# Variants of a minibinder against a DUF192 domain-containing protein

The target is a DUF192 domain-containing protein.

Target sequence: MKLFAYSLAASLLAGSMALAQPATDDPTGPQPKLPTQPLQIKTAAGKVFNFTVEIPKTQQQQDTGEMFRTDIPADSGMLFIWPQPQSTAMWMKNCPVPEDMVFIGADGKIVSIAEMTVPYSLKPIAPPAPVKAVLELQGGLTAKDDISVGDQVIAKPFPGS

Starting binder: SDERKFTIILKMILYLALIVKEMGPEAVTEEMYEKPIKLAEDLAKQLKDPKLKEQLEEAIEMVKEVRENPENKEKVDELIERAKELAAQ

A model of the two together, with the target as the first chain:
Amino acid sequence: MKLFAYSLAASLLAGSMALAQPATDDPTGPQPKLPTQPLQIKTAAGKVFNFTVEIPKTQQQQDTGEMFRTDIPADSGMLFIWPQPQSTAMWMKNCPVPEDMVFIGADGKIVSIAEMTVPYSLKPIAPPAPVKAVLELQGGLTAKDDISVGDQVIAKPFPGS
Amino acid sequence: SDERKFTIILKMILYLALIVKEMGPEAVTEEMYEKPIKLAEDLAKQLKDPKLKEQLEEAIEMVKEVRENPENKEKVDELIERAKELAAQ
């Protein structure tokens, strides 16, 4: 049972390693800047925060993510979007700085936030339910701006964007 | 809330100290210190409880001391222990 659980977890966690991701080499440095789009977060208190977020489109871009990046600007981020809500797990492999991972439902509402993720950790970070998107922001930013569960993300492909 | 911000500041302090301790002083670049220290200072300014604010500003100064001499393992351990003390109150 322990080995079976590790096999399944390794399958989900090893975006660059054990499962022979044939479209990706194991990265040795940060990927080039990806195409961006605007994204807003509107809090329950009515404050609006504006971001310019990178959109990884290929599997290799998603698997690399923010690996090796030592600077995540406060007005930037990376938005992982799927065609429909799915189970997902994120990790901090090769990520030298903490992040806030914002998990977003199909209606654009924030359903959970993993704050100040542990740099370099291979421990999976997963939301409690399937999600439409994950937004990676500078670690600590959601606490600084009082961005919370239930706040509204305004961006493609969410309703009202 | 003050508690959310306090927790985030402690996490920032602890992660920096732990990277220095576990991976060595050269594993943390100047850029990796600068942004977390700035954010921790900004969060501390938002605290309403003056005791918490003073405690965290003191701990942030300890991070700056580690930044200036990250080879000082005693100071790194002292910072980790101070962060644990603050988390336990």
């Amino acid at each position: 049972m322990k080995l079976f659980a590790y096999s399944l977890a390794a399958s989900l966690l090893a975006g660059s390693m054990a499962l022979a991701q044939p479209a990706t080499d194991d990265p040795t440095g940060p990927q080039p800047k990806l195409p961006t789009q605007p994204l807003q977060i509107k809090t329950a208190a009515g404050k609006v925060f504006n971001f310019t977020v990178e959109i990884p489109k290929t599997q290799q871009q998603q698997d690399t993510g923010e690996m090796f990046r030592t600077d995540i600007p406060a007005d930037s981020g990376m938005l992982f979007i799927w065609p429909q809500p799915q189970s997902t797990a994120m990790w901090m492999k090769n990520c030298p700085v903490p992040e806030d991972m914002v998990f977003i439902g199909a209606d654009g509402k924030i359903v959970s936030i993993a704050e100040m993720t542990v740099p370099y950790s291979l421990k999976p970070i997963a939301p409690p339910a399937p999600v439409k998107a994950v937004l990676e922001l500078q670690g600590g930013l959601t606490a600084k701006d009082d961005i919370s569960v239930g706040d509204q993300v305004i961006a493609k492909p969410f309703p009202g964007s | 809330s003050d508690e959310r911000k306090f927790t985030i500041i402690l996490k920032m302090i602890l992660y920096l100290a732990l990277i220095v301790k576990e991976m060595g002083p050269e594993a943390v670049t100047e850029e990796m210190y600068e942004k977390p220290i700035k954010l921790a200072e900004d969060l501390a300014k938002q605290l309403k409880d003056p005791k918490l604010k003073e405690q965290l500003e003191e701990a942030i100064e300890m991070v700056k001391e580690v930044r200036e001499n990250p080879e000082n393992k005693e100071k790194v351990d002292e910072l980790i222990e101070r962060a644990k003390e603050l988390a336990a109150q």

All structures and binding outcomes here are computer predictions, not measurements.

## Contacts with the target's acidic residues

The first variant combines R4E and E31R. On binder helix 1, Arg4 forms salt bridges with target Glu115 and Asp146 and hydrogen bonds with Thr142, Ser148 and the Ile147 backbone. On helix 2, Glu31 hydrogen-bonds to target Thr70, close to the like-charged Asp71. The result is a large predicted loss, and the starting design remains the baseline. The variant cannot be placed reliably on the target. Putting a carboxylate between Glu115 and Asp146 is the likeliest cause, though E31R may contribute.

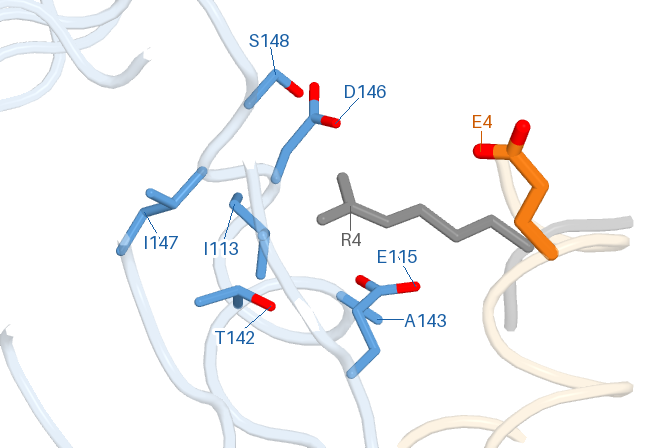
R4E laid onto the earlier pose near target Glu115 and Asp146, with the old side chain gray, the new one orange and target residues blue. Here and below, any dashes link polar atoms that lie close in one sampled model; only those that persist from model to model count as bonds in the text.

Next, E31D shortens the acid beside target Thr70 and Asp71, while L43F enlarges a helix 2 leucine resting on target Lys144. Predicted binding is essentially unchanged, so neither is kept. Asp31 loses the Thr70 hydrogen bond but stays near the charge of Asp71, and Phe43 additionally reaches target Ala143. The effects may be small or may cancel.

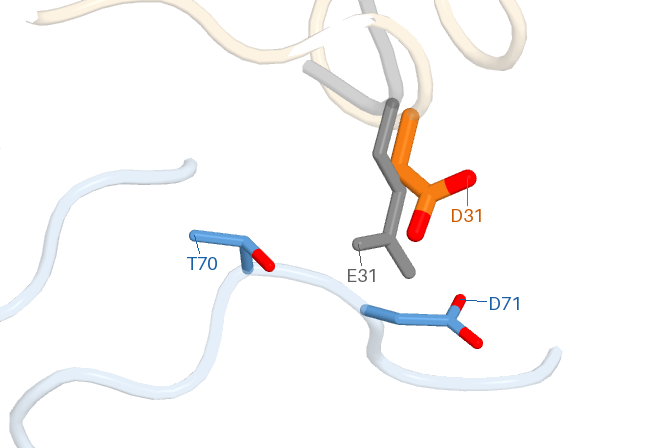
E31D beside target Thr70 and Asp71.

I8A trims a helix 1 isoleucine lying against target Glu115, Met116 and Ala143, and K35N replaces a helix 2 lysine salt-bridged to target Asp71. The pair is predicted to strengthen binding greatly and becomes the baseline. Ala8 touches only Met116, Asn35 hydrogen-bonds to Asp71, and binder Lys5 now meets target Lys144. Less bulk at position 8 may let the helix settle more comfortably, but the contacts do not clearly explain the gain, and neither mutation can take sole credit.

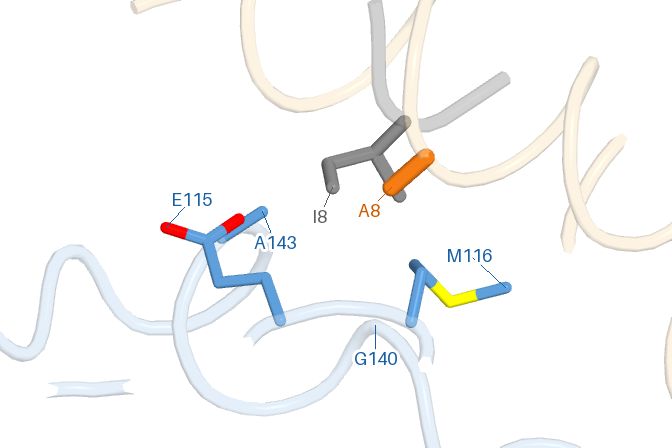
I8A near target Glu115, Met116 and Ala143.

## The surface around target Met116

K5R changes the binder lysine that lies against target Ala143 and Lys144, and M12I changes a methionine touching target Met116. This variant is expected to be a much weaker binder and is dropped. Arg5 makes a salt bridge with target Asp146 and Ile12 still touches Met116, but the binder shifts: its Ala8 leaves Met116, and its Tyr15 loses a hydrogen bond to that residue's backbone. A rigid, β-branched side chain at position 12 may fit poorly here.

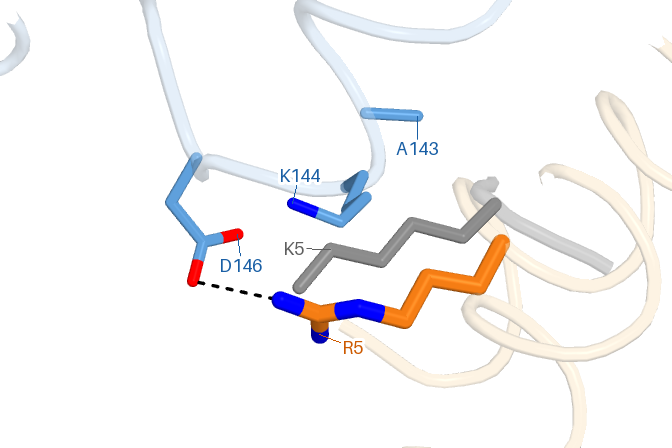
K5R near target Ala143, Lys144 and Asp146, with the old binder laid onto the new pose.

M12G removes the same methionine's side chain from against target Met116, and A87L alters a helix 4 position with no lasting target contact. This brings a predicted gain, and both mutations carry forward. Gly12 only grazes Met116, while binder Lys5 gains a salt bridge to target Asp146, and binder Arg4 and Leu39 settle against target Glu115 and Gly140, respectively. Leu87 stays off the interface. Making room for Met116 is a plausible explanation, despite glycine's usual cost in a helix, although M12G is not tested alone.

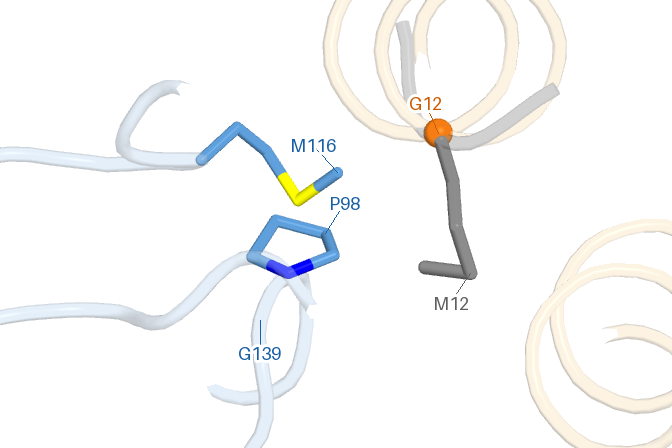
M12G near target Pro98, Met116 and Gly139.

## The rim of the interface

E31K reverses the charge beside target Thr70 and Asp71, and L39K replaces a helix 2 leucine touching target Gly140 and Lys144. Predicted binding stays level, and the baseline stands. Lys31 touches Asp71 without forming a salt bridge, and Lys39 hydrogen-bonds to target Gln138 and the Gly139 backbone. Target Asp146 switches partners from binder Lys5 to Arg4. The new polar contacts may simply offset those given up.

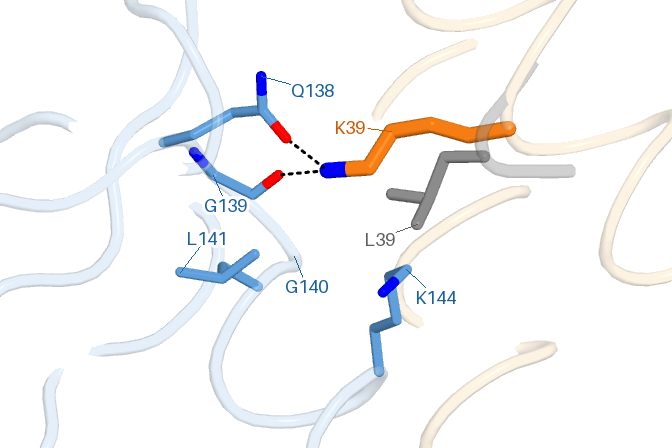
L39K near target Gln138, Gly139, Gly140 and Lys144.

Binder Met23 rests on target Tyr120, and binder Asn35 hydrogen-bonds to target Asp71. Changing both, with M23W and N35H, is predicted to weaken binding, so the variant is set aside. His35 keeps the hydrogen bond and also presses against Asp71, but Trp23 finds no stable contact. Losing Tyr120 is the more evident cost, perhaps because a rigid indole cannot adapt as methionine does.

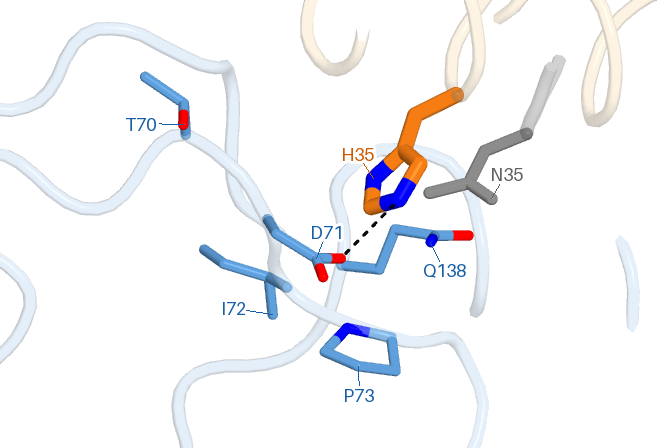
N35H near target Thr70, Asp71 and Ile72.

## Along helix 1

R4T replaces the arginine bonded to target Glu115, Thr142, Ile147 and Ser148, and K5Y replaces the lysine paired with target Asp146. A large predicted loss follows, and neither is kept. No dependable binding geometry emerges, probably because the acidic patch has lost both of its positive partners.

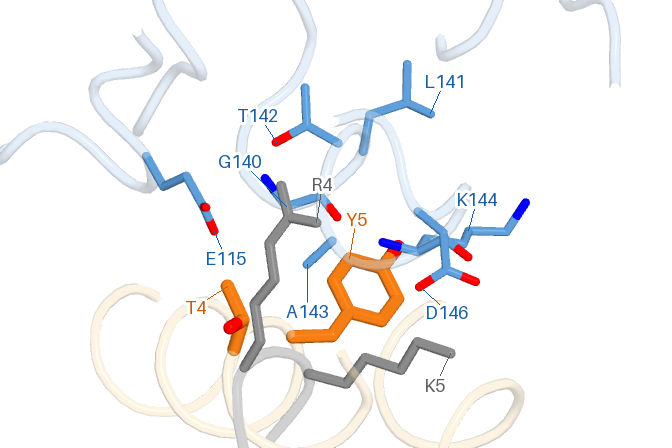
R4T and K5Y laid onto the earlier pose near target Glu115, Thr142 and Asp146.

I19A shortens an isoleucine lying on target Pro119 and Tyr120, while E31L replaces the glutamate at target Thr70 and Asp71. The variant is expected to be a weaker binder, leaving the baseline in place. Ala19 no longer reaches the target, Leu31 touches only Asp71, and binder Tyr15 loses its backbone hydrogen bond to target Met116. Lost hydrophobic contact at position 19 is a likely cause, though leaving Thr70 may also matter.

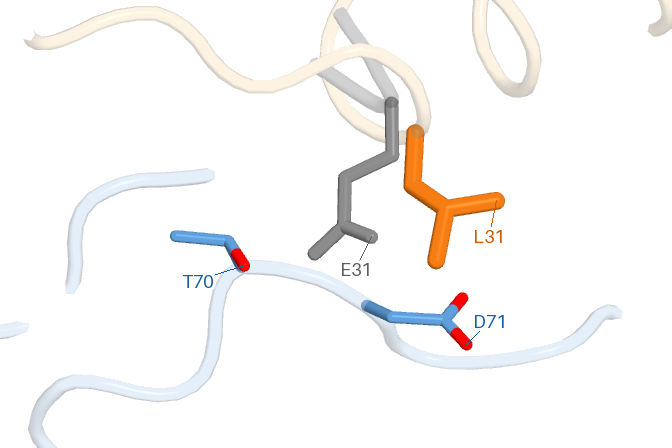
E31L beside target Thr70 and Asp71.

R4I puts a hydrocarbon in place of the arginine paired with target Glu115, and K11L changes a lysine that leans on target Met116. Together they are predicted to weaken binding sharply and are discarded. The binder's placement becomes uncertain. Isoleucine cannot supply arginine's charge or side-chain hydrogen bonds, which probably matters more than the change at position 11.

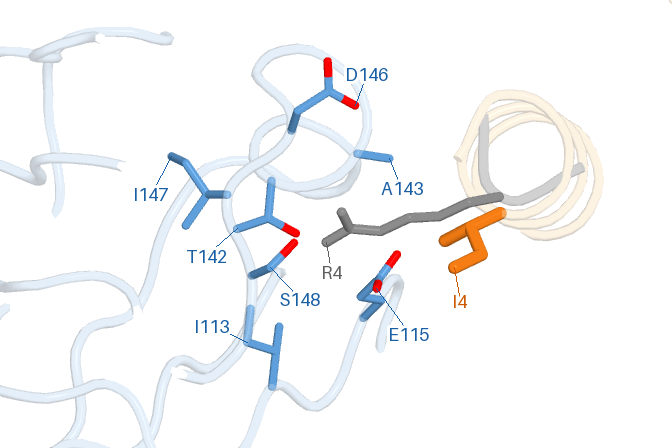
R4I laid onto the earlier pose near target Glu115, Thr142, Ile147 and Ser148.

Y15T replaces a tyrosine nestled among target Pro98, Met116, Val118 and Pro119. It comes with M32F, at a helix 2 methionine touching target Thr70, Pro96 and Val97. The predicted loss is large, and the baseline holds. Thr15 reaches only Pro119, while Phe32 moves to Val97 and Pro98. Threonine seems too small to cover this hydrophobic patch, although the rearrangement at position 32 may add to the cost.

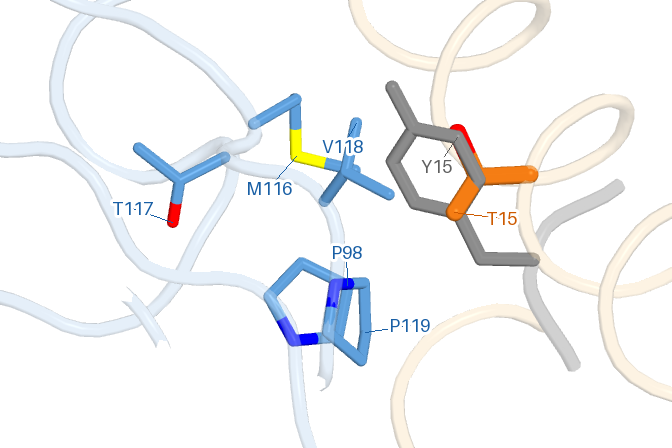
Y15T among target Pro98, Met116, Val118 and Pro119.

R4N substitutes a short amide for the arginine at target Glu115, and G12I adds bulk where glycine just brushes target Met116. This variant is expected to bind far more weakly and is not retained. It has no trustworthy docked structure. Asparagine presumably lacks the reach and charge needed at position 4, and Ile12 may crowd Met116.

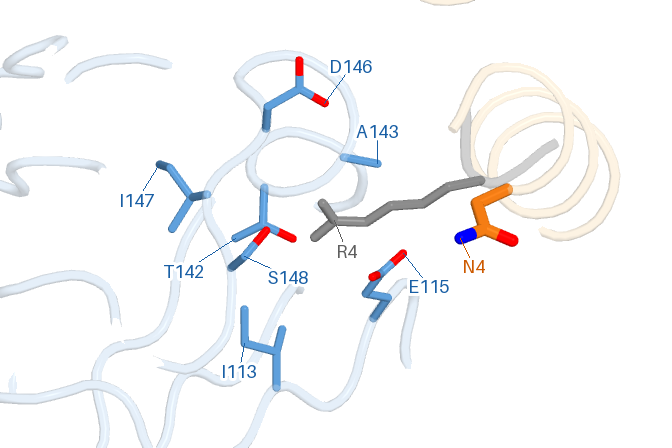
R4N near target Glu115, Thr142 and Asp146.

## Helix 2 and the outer surface

E31V replaces the glutamate hydrogen-bonded to target Thr70 beside Asp71, and L43I reshapes the leucine on target Lys144. The pair yields a predicted gain and becomes the baseline. Val31 fits against both Thr70 and Asp71, and Ile43 stays on Lys144. Binder Arg4 and Tyr15 lose hydrogen bonds to the backbones of target Thr142 and Met116, respectively, and binder Lys11 leaves Met116. Valine may help by removing an acid near Asp71 while keeping the Thr70 contact that aspartate, lysine and leucine lose, but L43I could share the credit.

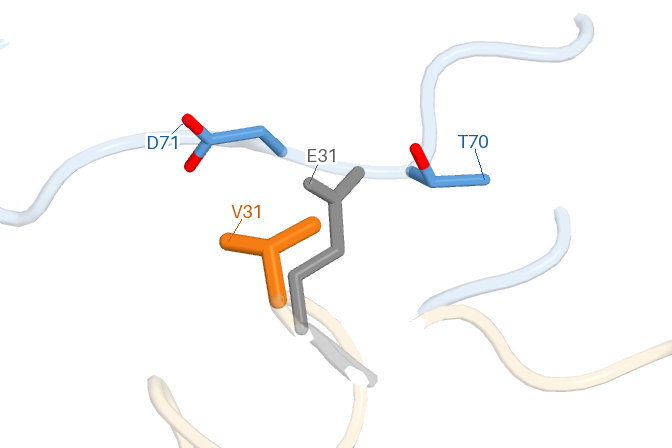
E31V beside target Thr70 and Asp71.

E78K and R82K alter helix 4 residues that make no persistent contact with the target. Predicted binding hardly moves, and neither is adopted. Binder Arg4 regains its hydrogen bond to the target Thr142 backbone, but both lysines remain off the interface, which probably explains the neutral result.

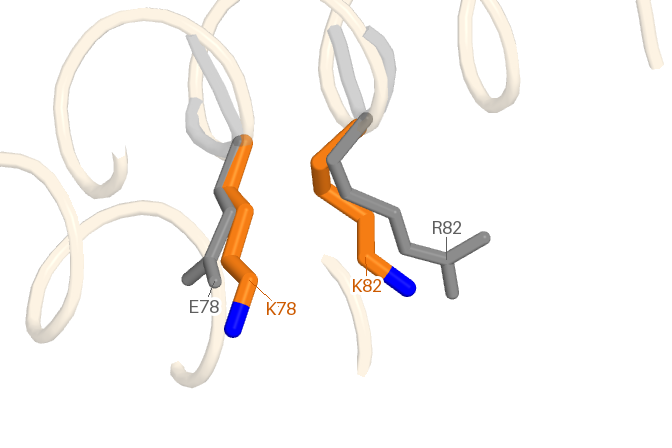
E78K and R82K, with no target residue close enough to draw.

E22N on helix 1 and K75L on helix 4 also change residues without a regular target partner. The variant is expected to bind about as well as the baseline, which stays. Neither new side chain engages the target, and the same Arg4 hydrogen bond returns, apparently to little effect.

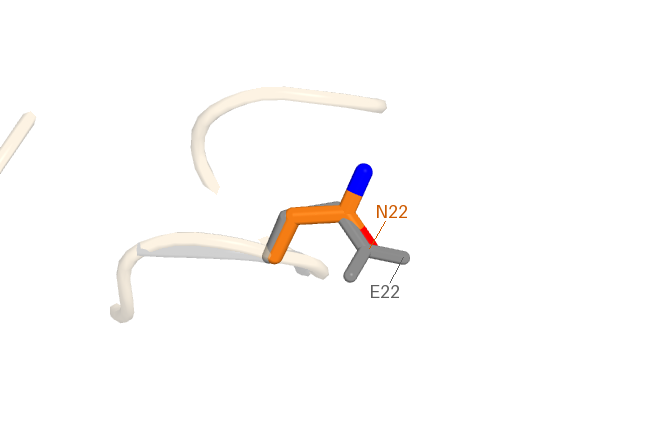
E22N, with no target residue close enough to draw.

## The whole interface

The best design carries I8A, M12G, E31V, K35N, L43I and A87L. Its interface is modelled with confidence, and it is predicted to bind much more strongly than the starting design.

Final binder: SDERKFTAILKGILYLALIVKEMGPEAVTEVMYENPIKLAEDIAKQLKDPKLKEQLEEAIEMVKEVRENPENKEKVDELIERAKELLAQ

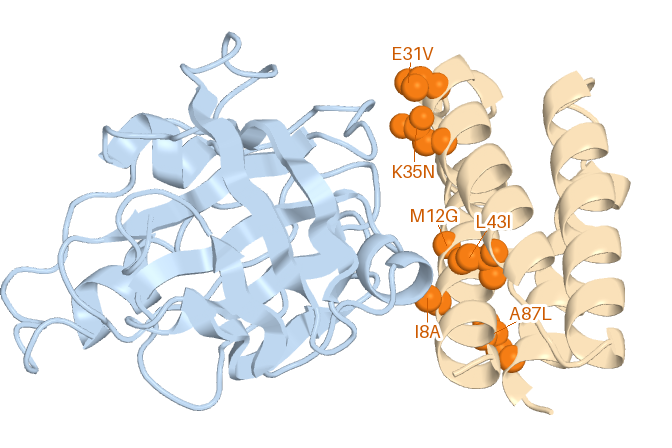
The final complex, with the target pale blue, the binder pale orange and side chains that differ from the start as orange spheres.

On binder helix 1, the predictions favor arginine at position 4, bonded to target Glu115 and nearby polar groups, with Lys5 facing target Asp146. Every variant replacing Arg4 shows a large predicted loss, although each carries another mutation. Small residues are favored at positions 8 and 12, opposite target Met116. Further along, aromatic Tyr15 and hydrophobic Ile19 and Met23 cover the target surface formed by Pro98, Val118, Pro119 and Tyr120.

On helix 2, they favor neutral residues near target Asp71, namely a compact Val31 and a hydrogen-bonding Asn35, with flexible Met32 against target Pro96 and Val97 and a hydrophobic residue at position 43 against target Lys144. They argue against replacing Arg4, shrinking Tyr15 or Ile19, and placing isoleucine at position 12 or tryptophan at position 23.